Exploring mutations in a minibinder for UPF0291 protein IMSAG185_00560

The target is the bacterial UPF0291 protein IMSAG185_00560.

Target sequence: MNMEEKIKRINQLYHKSQGEGLTEEEKLEQKNLRAEYAASVRANLRSQLDSITIQKPDGTLVKPGEKQEKDASDSREGTV

Starting binder sequence: SLSPRDKREVRILKRIMKRFLRILEKKPRNKKYAAKVRKIIRLAESGSSASDIMSQISIFLDLLIEDNPEAAEDFRRLMQ

This is the structural model for those sequences.
């Protein structure tokens, strides 16, 4: 299930909860989907902070934390 | 005292929250969320670290997703 499908399901569960209510399985599904949605939004917010561009003296543009992209192996945990 | 990077991140977070505040203020039903966003903006203006501000945004986001998924989606789109 992609994020757009998860958001649609969250909205469906929200409206159902406002009317007929949720089963216990649906409450668990709602909790899990909400956690995934919140994590995605927090990741986007972090990405906004990491998108700052720094210009080197030679005119080359780099972003703080994008060194992981260049080194691609395992530097992403050092994202600033 | 905040580092130059932390000051920059706080400035970005404050800008994002001010944009979301304007979105919330368009609908009277969002007054309670606008008040919470104003508290976060005041935190950013009072010298809090980016980490502290991110933590408060995360707490607010969890509440928003549960209480008003439409408003949460407005916040998510802002960061697209």
């Amino acid at each position: 299930m992609n994020m757009e499908e998860k958001i649609k399901r969250i909205n469906q569960l929200y409206h159902k909860s406002q009317g007929e209510g949720l089963t216990e399985e649906e409450k668990l599904e709602q909790k899990n989907l909400r956690a995934e949605y919140a994590a995605s939004v927090r990741a986007n917010l972090r990405s906004q902070l990491d998108s700052i561009t720094i210009q080197k003296p030679d005119g080359t543009l780099v972003k703080p934390g994008e060194k992981q992209e260049k080194d691609a192996s395992d530097s992403r945990e050092g994202t600033v | 005292s905040l580092s130059p990077r932390d000051k920059r991140e706080v400035r970005i977070l404050k800008r994002i929250m001010k944009r979301f505040l304007r979105i919330l203020e368009k609908k009277p039903r969002n007054k309670k969320y606008a008040a919470k966003v104003r508290k976060i903006i005041r935190l950013a203006e009072s010298g809090s670290s980016a980490s502290d501000i991110m933590s408060q945004i995360s707490i607010f986001l969890d509440l928003l997703i549960e209480d008003n998924p439409e408003a949460a989606e407005d916040f998510r789109r802002l960061m697209q």

All structures and binding outcomes here are predictions from a modeled interface, not measurements.

Problem: In round 1, what does R76Y, in the binder's fourth helix, do to the starting design?

Solution: It is predicted to improve binding and becomes the current lead. Arginine lies against target I7, Y37 and V41, while tyrosine lies against M3, I7 and Y37. An aromatic ring probably suits this largely nonpolar patch better than a charged group. Nearby, binder R77 gains a salt bridge to target E4.

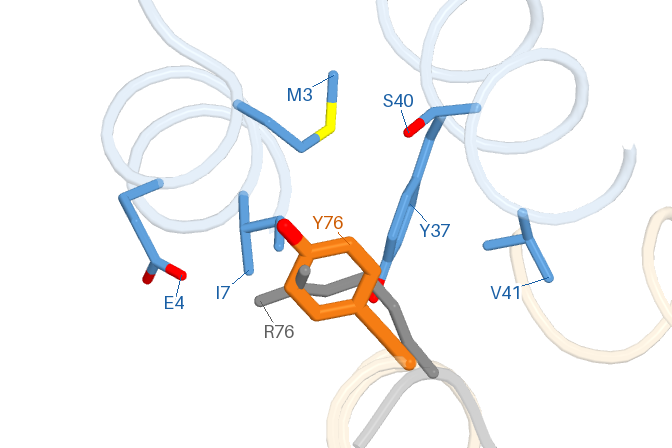
R76Y near target M3, I7, Y37 and V41, with the old side chain gray, the new one orange and target residues blue. These views use one predicted model apiece and draw its polar contacts as dashes; the text counts only contacts that most of the models share.

Problem: Round 2 combines I65L in helix 3 with R77N in helix 4. How does the pair fare?

Solution: It is inferior by the score, so the current lead stays. Leucine keeps isoleucine's contacts with target R34, Y37 and A38 and adds a backbone hydrogen bond to R34. Neutral asparagine gives up the salt bridge to target E4, a plausible cost, though neither mutation is tested alone.

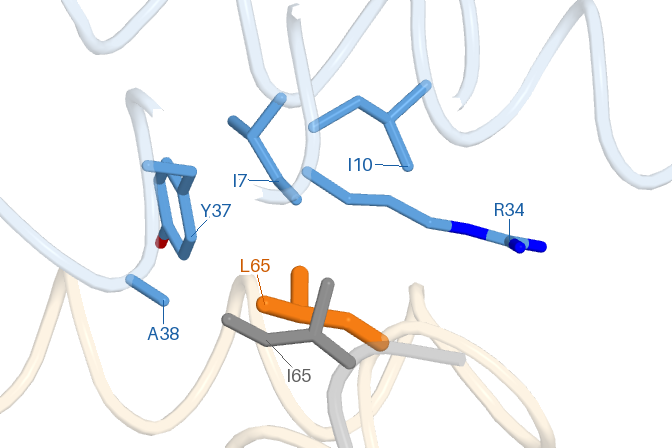
I65L beside target R34, Y37 and A38.

Problem: What if round 3 pairs R77N with E73Q, also in helix 4?

Solution: The pair is predicted to bind more weakly and is dropped. The bridge to target E4 disappears again. Glutamine still touches target I7 but lacks glutamate's hydrogen bonds to N11 and Y37, so either mutation could be responsible.

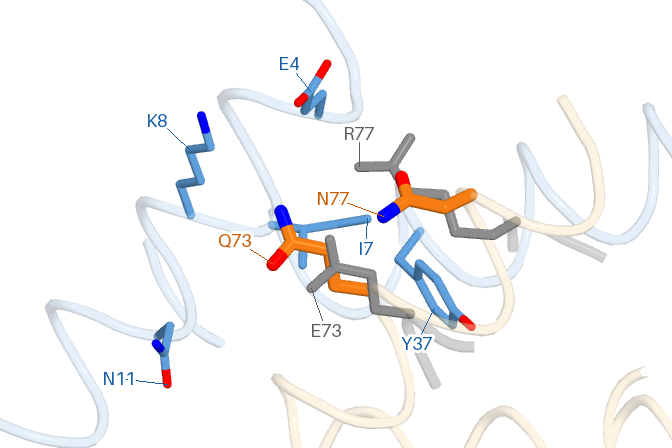
E73Q and R77N with target E4, I7, N11 and Y37.

Problem: Round 4 shortens an acidic side chain in helix 3 with E66D. What follows?

Solution: The mutation is predicted to impair binding and is set aside. Aspartate keeps glutamate's contacts with target R34 and even adds a salt bridge there. However, binder L61 and I65 leave target A38, and binder R77 loses target E4. These losses may outweigh the new ion pair.

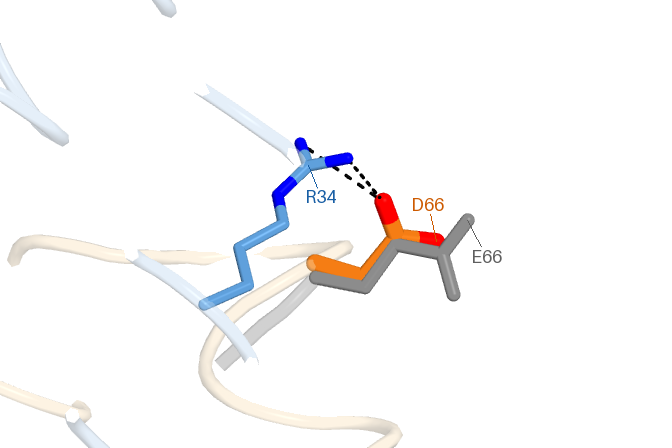
E66D next to target R34.

Problem: How does P69S, in helix 4, perform in round 5?

Solution: It is far inferior by the score and is discarded. Proline rests on target Y14, whereas serine hydrogen-bonds to N11 instead, and binder L61 and I65 lose target A38. Proline's rigid, nonpolar ring may both cover the tyrosine and hold this part of the binder in shape.

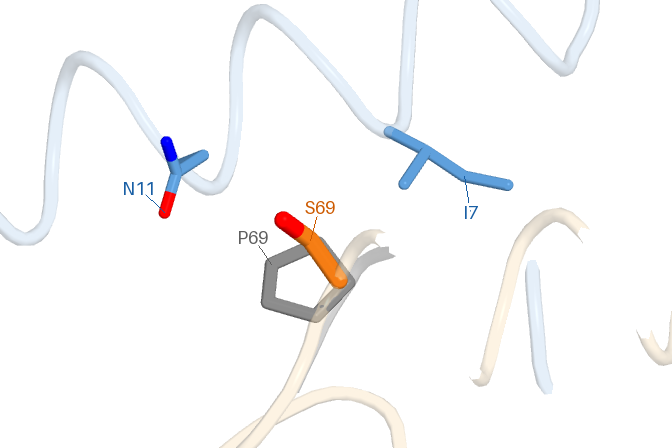
P69S with target I7 and N11, the old binder overlaid on the new pose.

Problem: Round 6 puts S58V and L61M into helix 3. What is the effect?

Solution: The score is essentially unchanged, and the current lead is retained. Valine touches target R42 but cannot make serine's hydrogen bond to it. Methionine keeps leucine's contact with target V41 but not A38. Binder I65 and P69 reach target I10, which may compensate.

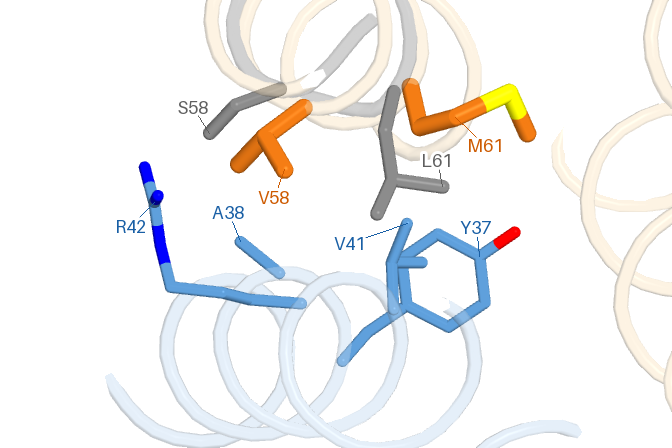
S58V and L61M near target A38, V41 and R42, with the old binder overlaid.

Problem: What happens in round 7, with I57V in helix 3 and A72S and R77S in helix 4?

Solution: This variant is predicted to bind much more weakly and is not kept. Binder position 57 only grazes target L45 either way, and S72 preserves alanine's contacts with target Y37. Losing the bridge from binder R77 to target E4 is the clearest change, but the contacts do not fully explain so large a drop.

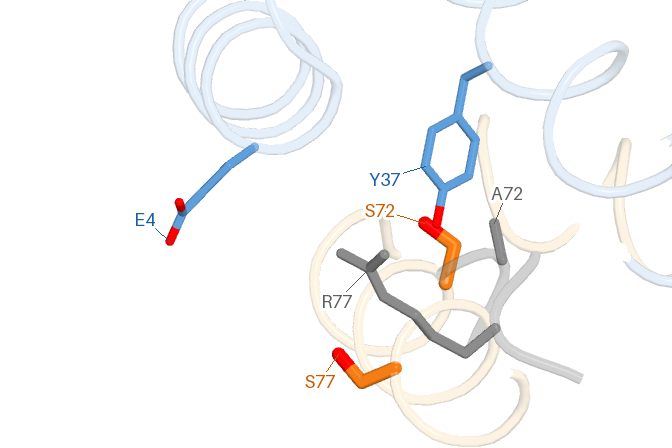
A72S and R77S with target E4 and Y37.

Problem: Round 8 brings E9K and I12L to helix 1 and Q80H to the binder's tail. How do they compare with the current lead?

Solution: Together they are inferior by the score and are left behind. Lysine forfeits glutamate's salt bridge to target R46 and forms none with D50. Binder L12 trades target L49 for Q48, while H80 gains a hydrogen bond to target N44. Leaving position 9 without a polar partner may contribute.

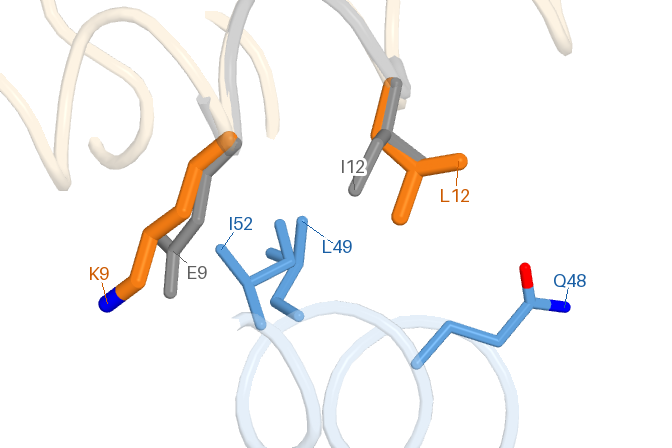
E9K and I12L near target Q48, L49 and I52, with the old binder overlaid.

Problem: In round 9, what comes of L61Y in helix 3 with Y76V and R77H in helix 4?

Solution: The combination is predicted to impair binding severely and is rejected. Binder Y61 touches target Y37 in place of A38, the smaller V76 does not reach Y37, and H77 merely brushes target E4. Removing both the ring at 76 and the salt bridge at 77 could be costly, but their effects cannot be separated from L61Y.

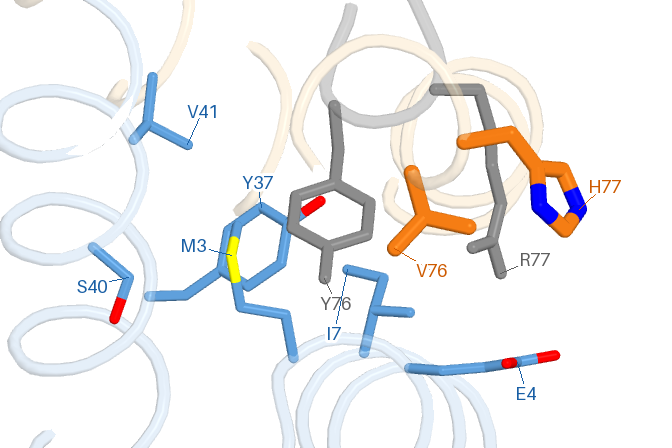
Y76V and R77H facing target M3, E4, I7 and Y37.

Problem: What does E9I, in helix 1, do by itself in round 10?

Solution: Predicted binding is far weaker, so glutamate stays. Isoleucine keeps the contact with target L49 and ends the like-charge approach to D50, but loses the salt bridge to R46. A purely nonpolar side chain seems poorly suited to these charged neighbors.

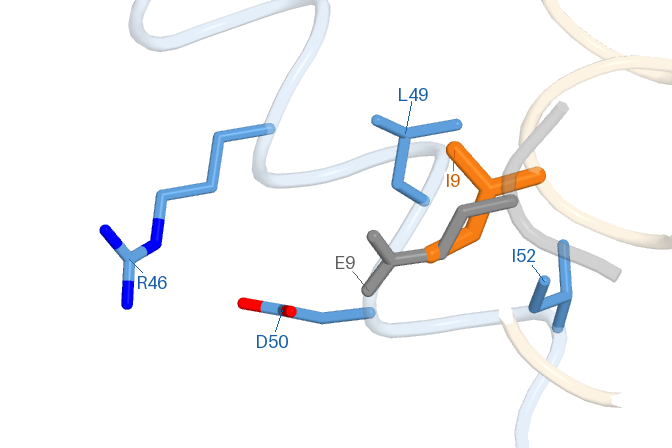
E9I among target R46, L49 and D50.

Problem: Round 11 places an aromatic ring in helix 4 with M79Y. What results?

Solution: The design is much inferior by the score and is abandoned. Tyrosine still meets target L45 and Q48 but loses methionine's contact with N44 and backbone hydrogen bond to Q48. Binder R77 also parts from target E4, suggesting that the bulky ring unsettles the helix's fit.

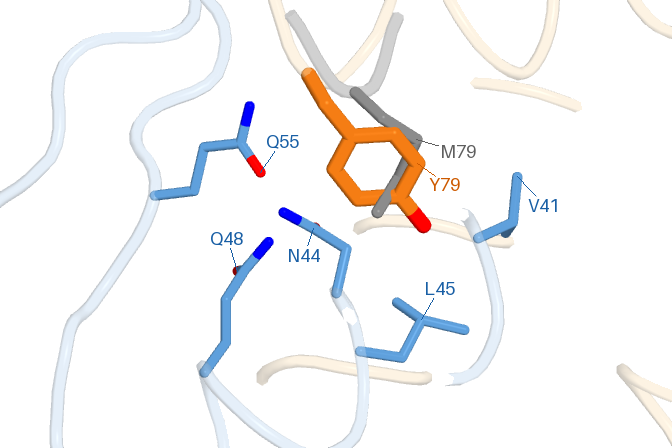
M79Y near target N44, L45 and Q48, with the old binder overlaid.

Problem: How does helix 1 respond to R8I and E9A in round 12?

Solution: The pair is predicted to impair binding, leaving the current lead in place. Binder I8 sits more fully against target I52 than arginine does. Alanine retains target L49 but cannot pair with R46, so the missing polar interaction at position 9 is again a likely cost.

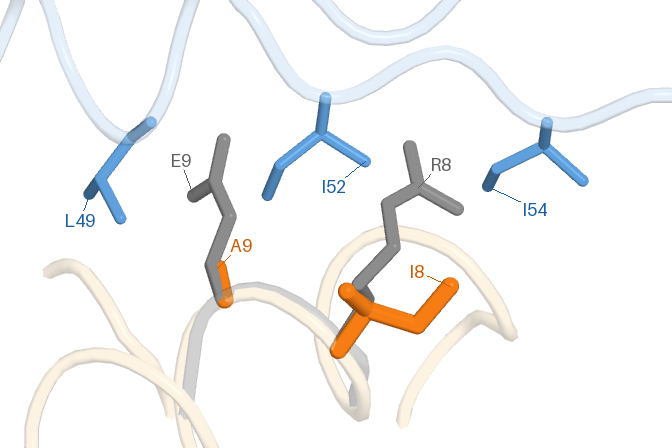
R8I and E9A near target L49 and I52, with the old binder overlaid.

Problem: Round 13 tries I57T in helix 3. What changes?

Solution: The score is about level, and the mutation is not adopted. Both side chains only skim target L45, which probably explains why a polar replacement matters little.

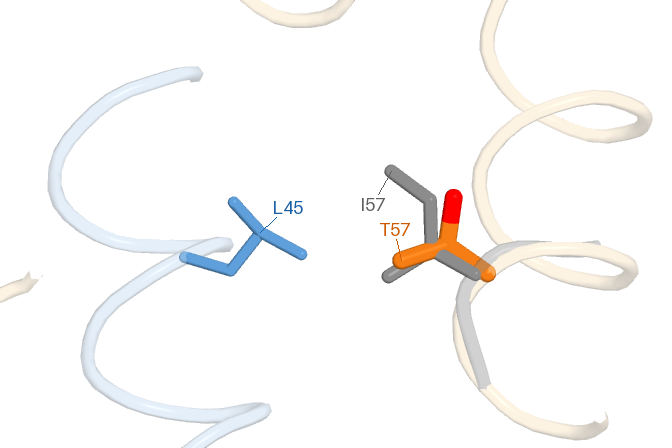
I57T beside target L45.

Problem: Round 14 introduces L13I, L61I and M79L, in helices 1, 3 and 4 respectively. How do they fare?

Solution: The trio is predicted to bind more tightly and becomes the current lead. Binder I13 keeps target L49, and I61 adds target Y37 to A38 and V41. Binder L79 exchanges target N44 and Q48 for V41 while holding L45. Branched aliphatic side chains may fit this nonpolar stripe well, though no single mutation can take the credit.

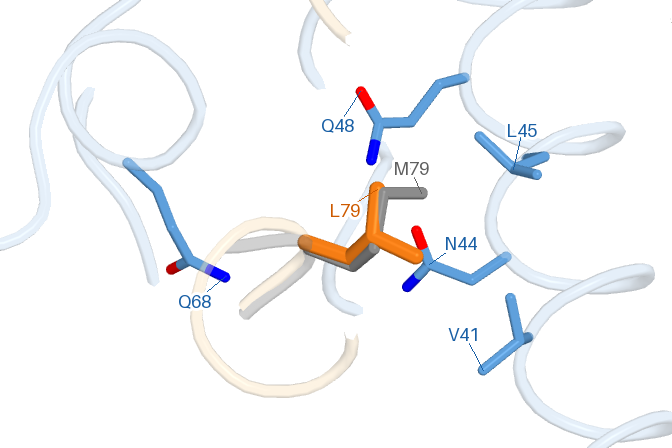
M79L with target V41, N44, L45 and Q48, the old binder overlaid.

Problem: What does removing a helix 1 charge with E9Q do in round 15?

Solution: Predicted binding holds steady, and the current lead keeps glutamate. Glutamine loses the salt bridge to target R46, but stays on L49 and replaces repulsion from D50 with a hydrogen bond. Position 9 therefore seems to need a polar partner more than a particular charge.

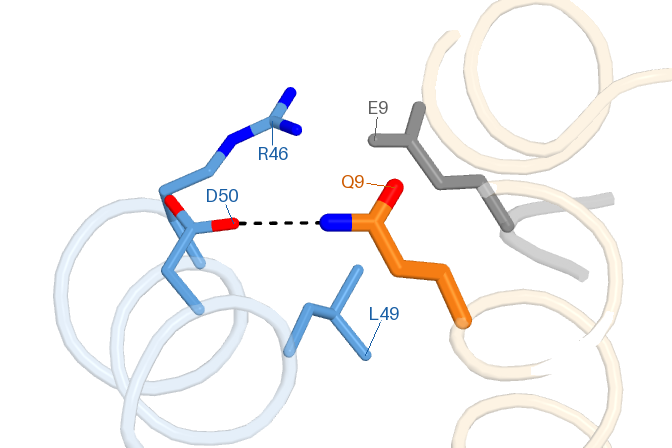
E9Q among target R46, L49 and D50.

Problem: Round 16 joins Y33F in helix 2 with D62N in helix 3. What is the outcome?

Solution: The pair is superior by the score and becomes the current lead. Binder position 33 has no stable target contact before or after. Asparagine gives up aspartate's salt bridge to target R42 and only brushes A38, while binder S58 loses its hydrogen bond to R42. The contacts do not explain the gain.

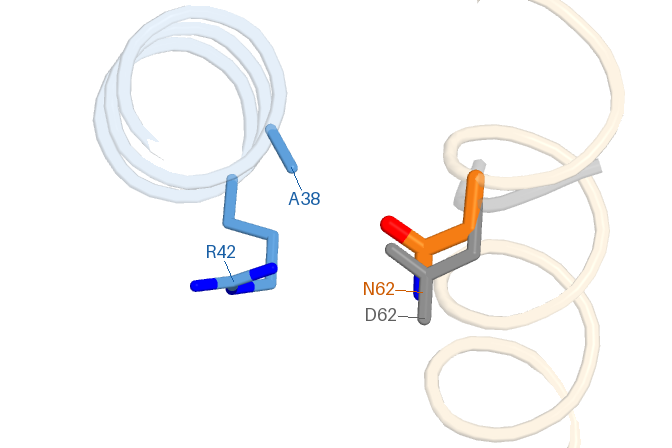
D62N near target A38 and R42.

The best design overall carries L13I, Y33F, L61I, D62N, R76Y and M79L. It is predicted to bind far more tightly than the starting design, with a confidently modeled interface.

Final binder sequence: SLSPRDKREVRIIKRIMKRFLRILEKKPRNKKFAAKVRKIIRLAESGSSASDIMSQISIFINLLIEDNPEAAEDFYRLLQ

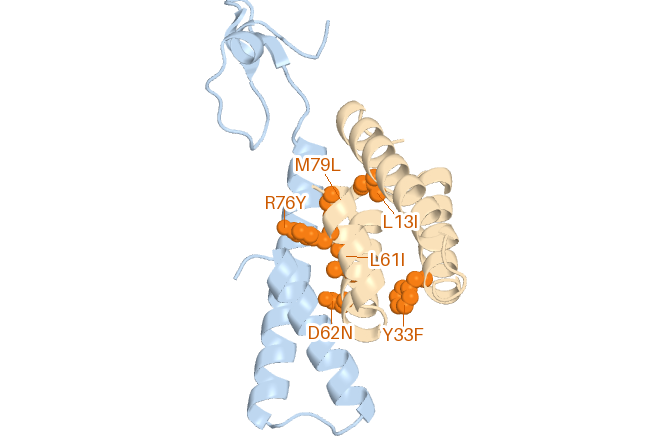
The final complex, with the target pale blue, the binder pale orange and side chains that differ from the start as orange spheres.

For this target, the predictions favor nonpolar coverage of its Y37, A38, V41, L45 and L49, supplied by aliphatic side chains at binder positions 12, 13, 54, 61, 65 and 79, along with F75. They favor tyrosine at binder 76 against target M3 and I7, and proline at binder 69 against target Y14. Binder position 9 does best with glutamate or glutamine, able to pair with target R46 or D50. Binder R77 seems worth keeping, although it is never mutated alone and its bridge to target E4 is absent from the final model.

The predictions argue against isoleucine at binder position 9, aspartate at 66, serine at 69 and tyrosine at 79. They also caution against judging a design by its salt bridges, since one design gains a bridge to target R34 and is inferior by the score, while another loses one to R42 and is superior.